Client: The target is a DUF2255 family protein from the Terrabacteria group: MAAPFPPSLLRRLSRAYSIKIETRDRADAPWHRTTVWVAVDQATGAVYVRSVRGPRGNWYRRLLANPQGSVAVSDERVGVKAVPATADEITLVSDLFQRKYANDQHMLAIQRPEVVPATFQLVPAEV

The starting nanobody, numbered sequentially, is: QVQLQESGGGLVQAGGSLRLSCTVSGRISDTYIMGWFRQAAGKGREFVAAMLWDVGKTYHTDSVKGRFTISKDSAKNTMYLQMNSLKPEDTAVYYCAHAEDFGFRFGESDFDNWGQGTQVTVSS

Computed backbone of the complex, before any changes:
Amino acid sequence: MAAPFPPSLLRRLSRAYSIKIETRDRADAPWHRTTVWVAVDQATGAVYVRSVRGPRGNWYRRLLANPQGSVAVSDERVGVKAVPATADEITLVSDLFQRKYANDQHMLAIQRPEVVPATFQLVPAEV
Amino acid sequence: QVQLQESGGGLVQAGGSLRLSCTVSGRISDTYIMGWFRQAAGKGREFVAAMLWDVGKTYHTDSVKGRFTISKDSAKNTMYLQMNSLKPEDTAVYYCAHAEDFGFRFGESDFDNWGQGTQVTVSS
Repeated sequence: MAAPFPPSLLRRLSRAYSIKIETRDRADAPWHRTTVWVAVDQATGAVYVRSVRGPRGNWYRRLLANPQGSVAVSDERVGVKAVPATADEITLVSDLFQRKYANDQHMLAIQRPEVVPATFQLVPAEV
Repeated sequence: QVQLQESGGGLVQAGGSLRLSCTVSGRISDTYIMGWFRQAAGKGREFVAAMLWDVGKTYHTDSVKGRFTISKDSAKNTMYLQMNSLKPEDTAVYYCAHAEDFGFRFGESDFDNWGQGTQVTVSS
């Protein structure tokens, strides 16, 4: 079982409209910063991200190849490991996004069947 | 990474026109949305216009709608901002901005890569 994120970070992730996810092809490659939506499951403290481009998203592909990354929210930055979401987690994340981003006109784009599989849980890790 | 270079700024009289260009290089397949922002002296960056890169859907802030048109030339990897009927209030540094994923609030924090800016000065 991975260590949980600190509660203060979980609160910031829950309140943030978007975060920066930082990904790279390999340990010696340049970092790429991408703005993404984020959801927190309040019951477990699990943190999730999804690519609106689905499996074609380049940050998603980079994390498949190299799951070590980081997230930045406000002035806080933490190392993470990306773990592909299970089918149950994909459904959960769609529900979490529906609640968090209900008024965003682009909700339909991130809920398309071809997009939803591009979902990761993020767990704390050293970068 | 994506690199952005603006050009086309300058000094123009009120009522005049300018066309700004933003050339995109590097990992161009990483482009989901491109945008234009501007920053007047003493103010924050504000949204002007944006385009979903693949489908070409465009958005404009109310104050420029009907006067400014965002467009692209995919063969040249270039985005344009055609600015007509310019007013002194349009004076600002104009920035092109890029994101490879979701950012539909059109805020400064929704874009990941930025050009260095080009000055537009509209004299009365």

Consultant: All structures and binding effects here are computed, not measured, and may be mistaken.

Client: The binder's Asp30 contacts target Asn58 and Arg62, its Thr31 grazes target Arg53, and its Asp101 hydrogen-bonds to target Ser51, Trp59 and the Val52 backbone. Does it bind better with D30Y, T31Q and D101M?

Consultant: No, it is predicted to bind worse, with no reliable pose. Methionine probably cannot replace Asp101's hydrogen bonds, though the mutations aren't tested separately. The starting design remains the current lead.

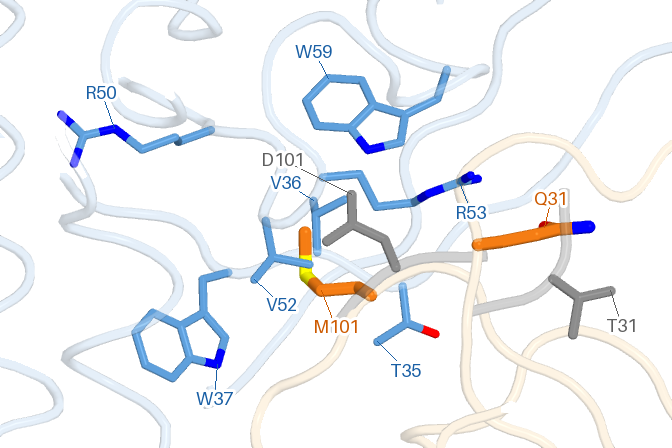
D101M and T31Q overlaid on the earlier pose near target Val52, Arg53 and Trp59, with old side chains gray, new ones orange and target residues blue. Throughout, dashed lines are the polar contacts of just the one model drawn; the text counts only contacts that most of the models share.

Client: Binder Glu100 hydrogen-bonds to target Thr34 and pairs with target Arg62, while binder Arg105 rests on target Tyr17. Tell me whether E100K with R105D affects binding.

Consultant: It seems to: predicted binding weakens, and the placement is uncertain. Lysine would turn attraction to Arg62 into repulsion, a plausible cause.

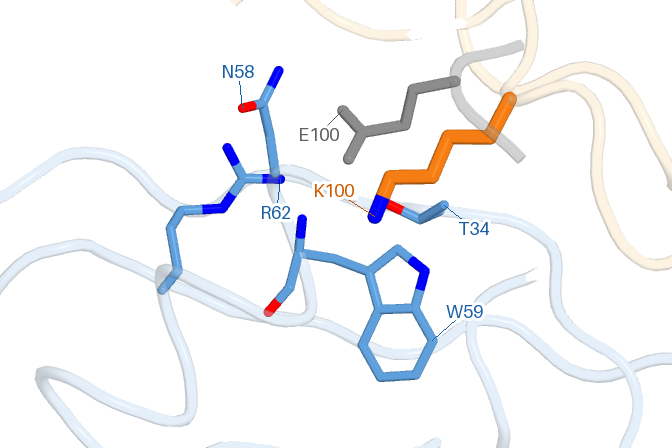
E100K overlaid on the earlier pose near target Thr34, Asn58 and Arg62.

Client: Besides Glu100, the binder has Phe104 against target His106 and Asp110 brushing target Ser18 and Thr35. After E100Y, F104S and D110S, does it bind more or less avidly?

Consultant: Less avidly, the predictions suggest, with no settled arrangement. Losing two acids may hurt on a surface carrying target Lys20 and Arg62.

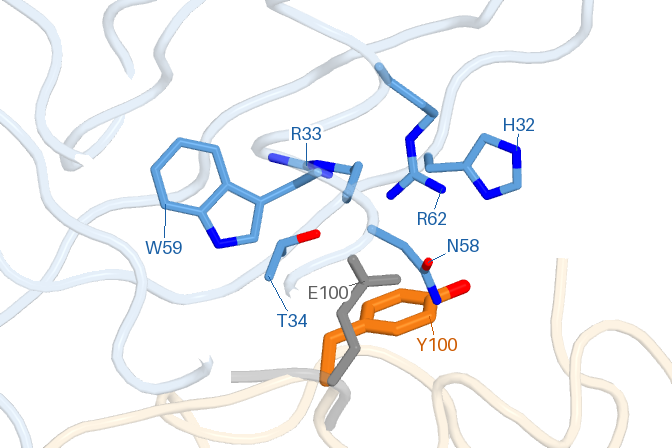
E100Y overlaid on the earlier pose near target Thr34, Asn58 and Arg62.

Client: Binder Ser29 bonds through its backbone to target Arg53 and Asn58, and binder Tyr32 lies against target Val52 and Arg53. Does S29G with Y32A and D110Y weaken or strengthen the association?

Consultant: It is predicted to weaken it, and the pose is doubtful. Alanine lacks the ring's packing surface, and glycine may loosen the binder's CDR1 loop.

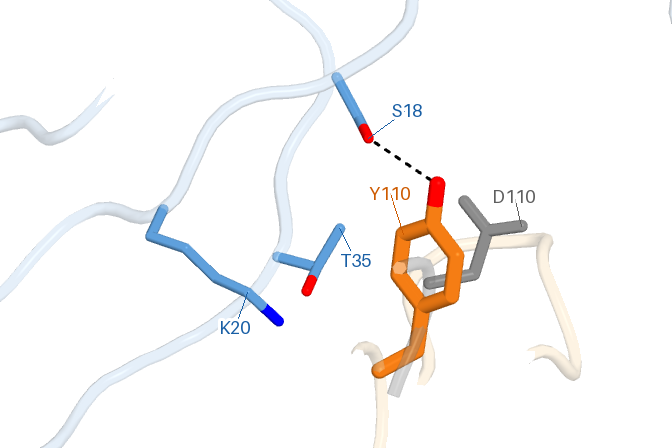
D110Y near target Ser18, Lys20 and Thr35.

Client: What would you expect Y32I and D101I, replacing that same ring and the acid at target Ser51 and Trp59, to do to binding strength?

Consultant: Probably weaken it. No dependable complex emerges. Isoleucine's side chain cannot hydrogen-bond, so, like methionine, it would leave Asp101's partners unsatisfied.

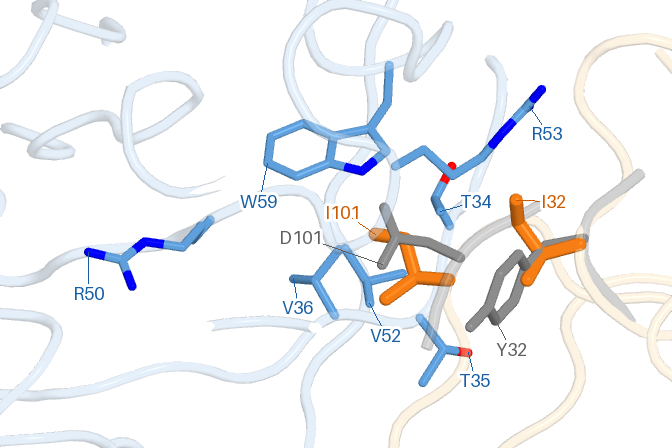
D101I and Y32I overlaid on the earlier pose near target Val52, Arg53 and Trp59.

Client: Were the binder to carry D30F and D110E, changing the acids beside target Arg62 and Thr35, how would it fare against the current lead?

Consultant: Likely worse, with no clear docking position. Phenylalanine offers neither a salt bridge to target Arg62 nor a side-chain hydrogen bond to target Asn58, which may explain it.

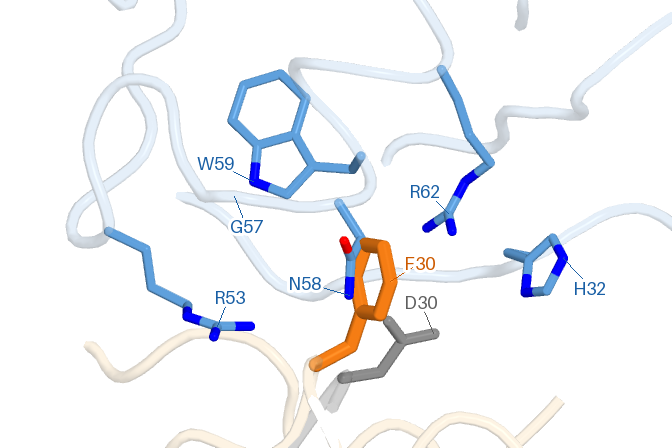
D30F overlaid on the earlier pose near target Asn58 and Arg62.

Client: Binder Phe102 packs against target Trp37, Val52 and His106, alongside the Tyr32 and Phe104 contacts. Does Y32P with F102L and F104L bind better?

Consultant: No, worse in the prediction, and its position is unresolved. Leucine may cover this aromatic patch less well, or proline may distort CDR1.

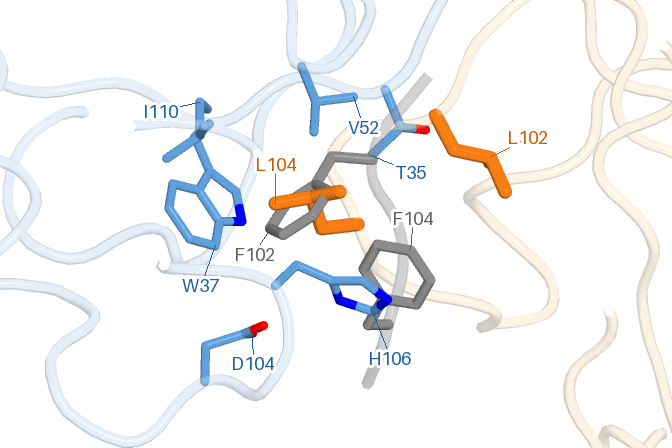
F102L and F104L near target Trp37, Val52 and His106.

Client: Binder Arg27 pairs with target Asp25 and contacts target His32, but lies near the like-charged target Arg62. Does R27L affect binding when Y32H and F104K also replace those two rings?

Consultant: It seems to: modelled binding weakens, without a trustworthy pose. The lost salt bridge and altered packing could outweigh any relief from repulsion.

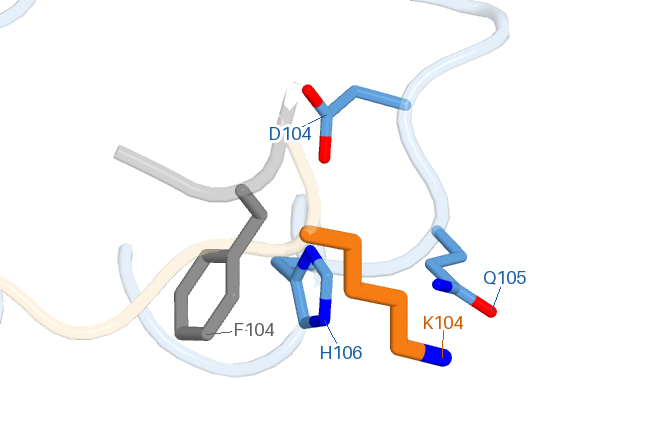
F104K overlaid on the earlier pose near target Asp104, Gln105 and His106.

Client: Binder Tyr59 skims target Gln105 and His106. Binder Asp112 pairs with target Lys20 and contacts target Thr34 and Thr35, and Asp101 bonds to target Ser51 and Trp59. After Y59K, D101E and D112Q, is binding more or less avid?

Consultant: Less avid, by the prediction, and the geometry is uncertain. Glutamine gives up the Lys20 salt bridge, but the contacts don't identify which mutation is responsible.

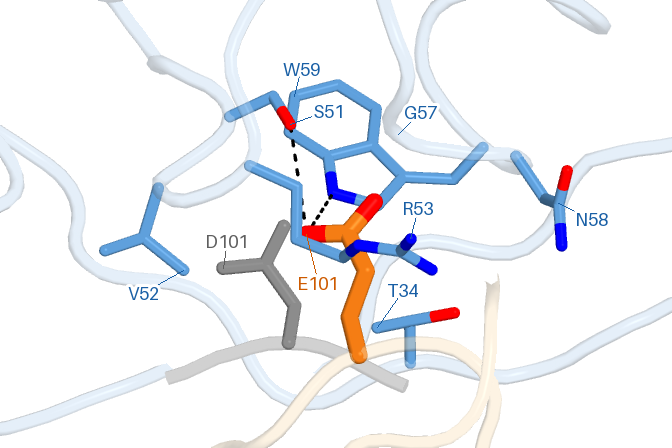
D101E near target Ser51, Val52 and Trp59.

Client: Take D101E with F104G and D112T, replacing the ring on target His106 and the acid at target Lys20. Does that weaken or strengthen the association?

Consultant: It is predicted to strengthen it, making this mutant the current lead. Glu101 keeps the hydrogen bonds to target Ser51, Trp59 and the Val52 backbone, and now also packs against target Thr34 and Arg53. Binder Glu100 gains a bond to target Asn58, while Gly104 and Thr112 hardly touch the target.

The longer acid may fit better, or glycine may let CDR3 resettle. Since D101E also appears in the previous mutant, its companions evidently matter, and Asp112's salt bridge is dispensable here.

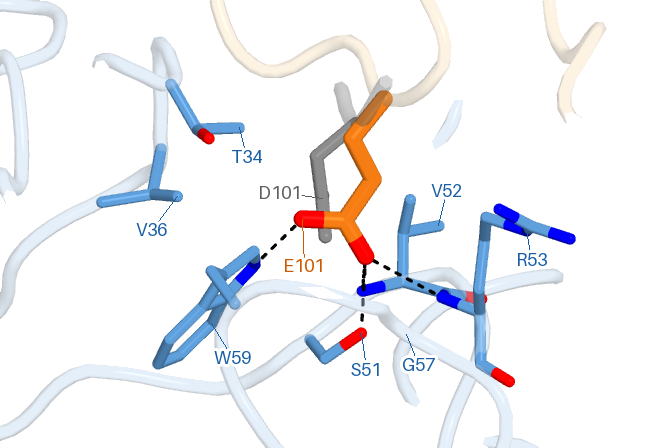
D101E near target Thr34, Ser51, Val52, Arg53 and Trp59.

Client: In this lead, binder Tyr59 leans on target Gln105, and binder Gly103 and Gly104 graze target Thr35. What would you expect from Y59I, G103Y and G104I?

Consultant: Probably much weaker binding, with no credible pose. Bulky side chains may crowd the loop or forbid a bend that glycine allows.

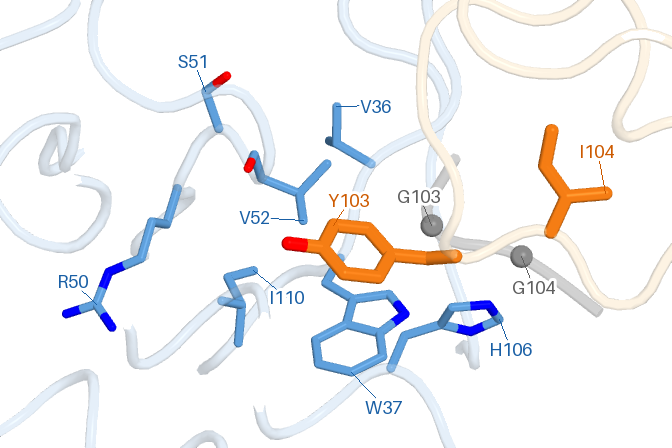
G103Y and G104I near target Trp37, Val52 and His106.

Client: Binder Ser109 hydrogen-bonds to target Lys20 and Thr35, Arg105 still rests on target Tyr17, and Gly103 lies by Thr35. How would G103P, R105I and S109E fare?

Consultant: Likely worse than the current lead, and the docking is unreliable. Proline restricts the backbone and lacks an amide hydrogen, so it may suit glycine's place poorly.

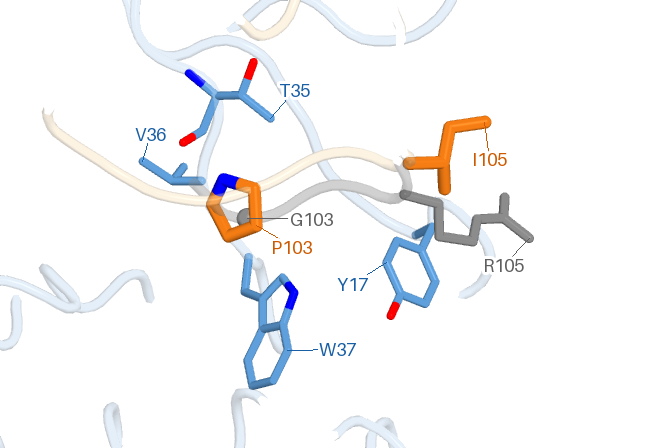
G103P and R105I near target Tyr17, Thr35 and Trp37.

Client: Binder Lys57 packs against target Gln105. Is binding better with K57P, plus G103D and R105K at those same spots by target Thr35 and Tyr17?

Consultant: No, it is predicted to be far worse, with no convincing placement. Every replacement of Gly103 accompanies a loss, suggesting little room there, although proline could also disturb CDR2.

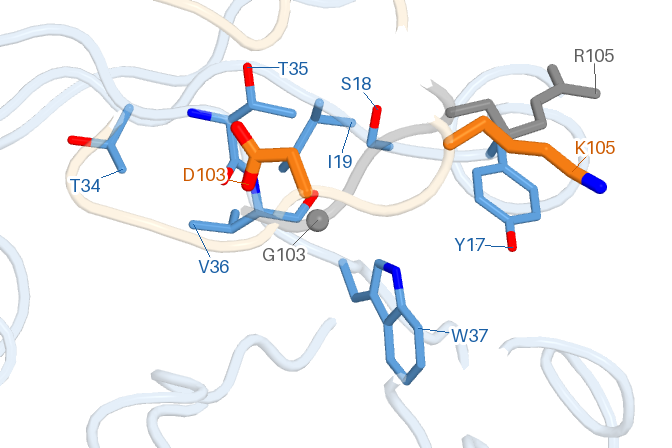
G103D and R105K overlaid on the earlier pose near target Tyr17, Ser18 and Trp37.

Client: Binder Asp110 now pairs with target Lys20 and bonds to target Thr35. Binder Ser29 and Leu52 lightly touch target Arg53 and His106, respectively. Tell me whether S29G, L52F and D110N affect binding.

Consultant: They seem to: computed binding weakens sharply, leaving the pose in doubt. Asparagine keeps aspartate's shape without its charge, so the lost salt bridge is a reasonable suspect.

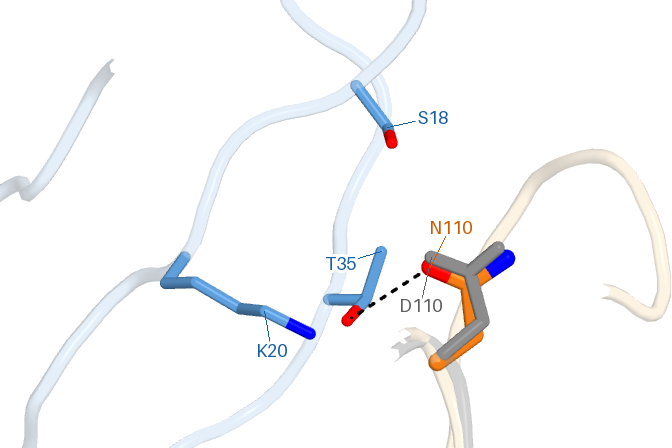
D110N near target Ser18, Lys20 and Thr35.

Client: Binder Ser29 only brushes target Arg53, and binder Thr31 has no steady partner. After S29R and T31V, is binding more or less avid?

Consultant: More avid, the predictions indicate, so this becomes the current lead. Arg29 hydrogen-bonds to target Arg53 through its backbone, and Val31 still has no steady contact. Neither side chain explains the gain, though they may steady CDR1.

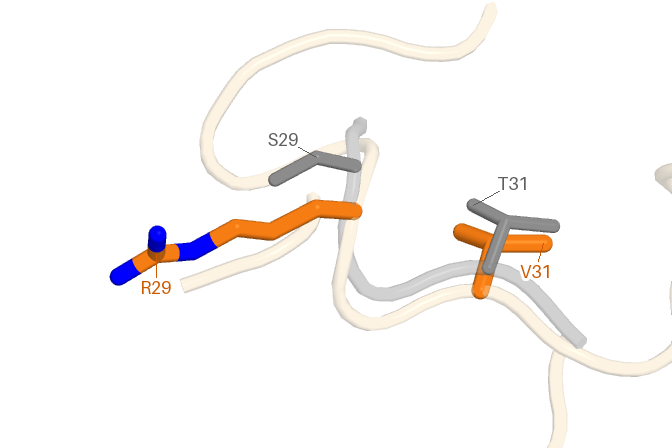
S29R and T31V, with no target residue close enough to be drawn.

Client: Here binder Lys57 just reaches target Gln105, binder Phe102 packs against target His106, and binder Ser109 skims target Lys20 and Thr35. Does K57I with F102Y and S109D weaken or strengthen the association?

Consultant: It is predicted to strengthen it greatly, and this mutant takes over as the current lead. Tyr102 packs against target Trp37, Asp104 and His106 and hydrogen-bonds to that aspartate. Asp109 forms a salt bridge with target Lys20, Ile57 settles against target Gln105, and binder Glu100 gains a backbone bond to target Arg53. The added hydroxyl, charge and packing could all contribute.

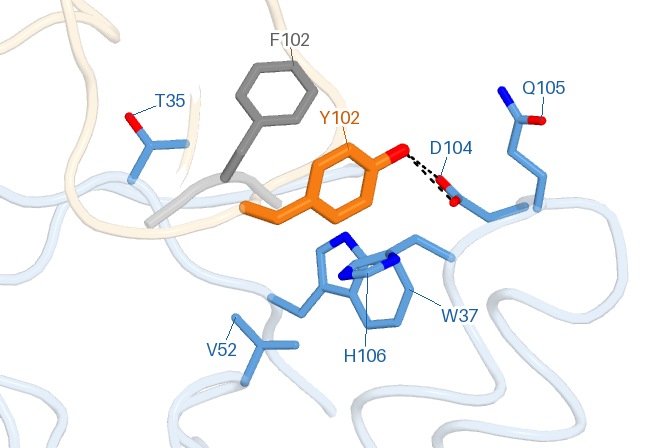
F102Y near target Trp37, Asp104 and His106.

Client: Binder Asp30 and Glu100 each bond to target Asn58 and, through their backbones, to target Arg53. Binder Leu52 lies against target His106. What would you expect from D30N, L52N and E100Y?

Consultant: Probably far weaker binding, with no well-defined complex. Removing both acids near target Arg53 and Arg62 may cost electrostatic attraction, consistent with earlier losses involving these positions.

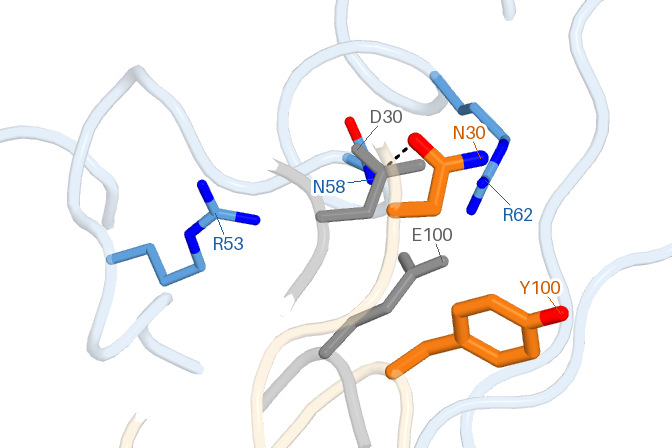
E100Y and D30N near target Arg53, Asn58 and Arg62.

Client: Binder Arg29 has its backbone bond to target Arg53, Tyr102 bonds to target Asp104, and Arg105 now only grazes target Tyr17 and Ser18. How would R29S, Y102F and R105I fare?

Consultant: Likely far worse than the current lead. Ser29 keeps the backbone bond and Ile105 packs against target Tyr17, but Phe102 retains only target His106. Binder Asp30 and Glu100 lose their backbone bonds to target Arg53, and binder Tyr32 its bond to His106. New contacts from binder Tyr59 and Asp109 apparently don't compensate. This supports a role for Tyr102's hydroxyl without isolating it.

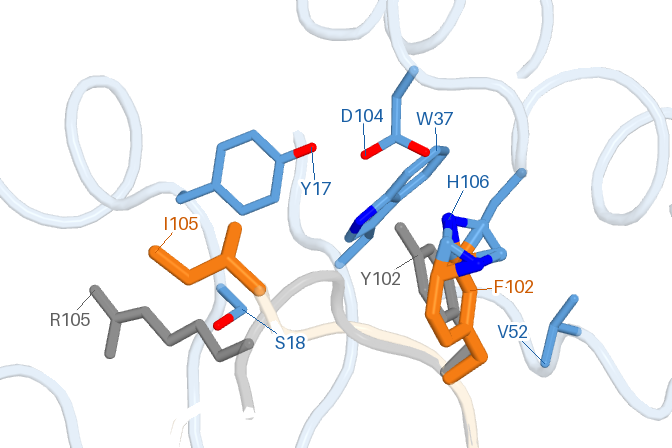
Y102F and R105I near target Tyr17, Trp37, Asp104 and His106.

Client: Which design comes out best overall?

Consultant: The one carrying S29R, T31V, K57I, D101E, F102Y, F104G, S109D and D112T. It has a confidently modelled interface and is predicted to bind far better than the start: QVQLQESGGGLVQAGGSLRLSCTVSGRIRDVYIMGWFRQAAGKGREFVAAMLWDVGITYHTDSVKGRFTISKDSAKNTMYLQMNSLKPEDTAVYYCAHAEEYGGRFGEDDFTNWGQGTQVTVSS

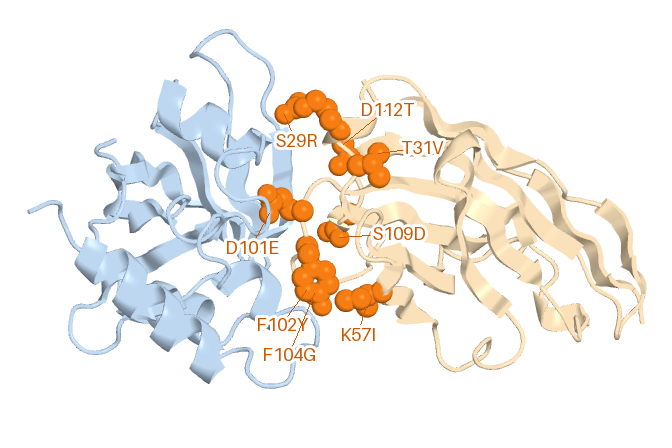
The whole final complex, with the target pale blue, the binder pale orange and side chains that differ from the start as orange spheres.

Client: What does this target want from a binder?

Consultant: The predictions favor acids in CDR3: Glu101 bonding to target Ser51, Trp59 and the Val52 backbone, and Asp109 and Asp110 pairing with target Lys20. Binder Asp30 and Glu100 engage target Arg53 and Asn58.

They also favor tyrosines at binder positions 32 and 102, packing around target His106 while offering hydrogen bonds, with binder Leu52 and Ile57 resting on target His106 and Gln105. Glycine suits binder positions 103 and 104, and Gly103's backbone bonds to target Ser18 and Trp37.

They disfavor hydrophobic replacements for the acids at 30, 100 and 101, positive charge at 100, neutralizing 110, replacing Tyr32, and bulk or proline at 103. Because the mutations come in groups, each single-position preference remains an inference.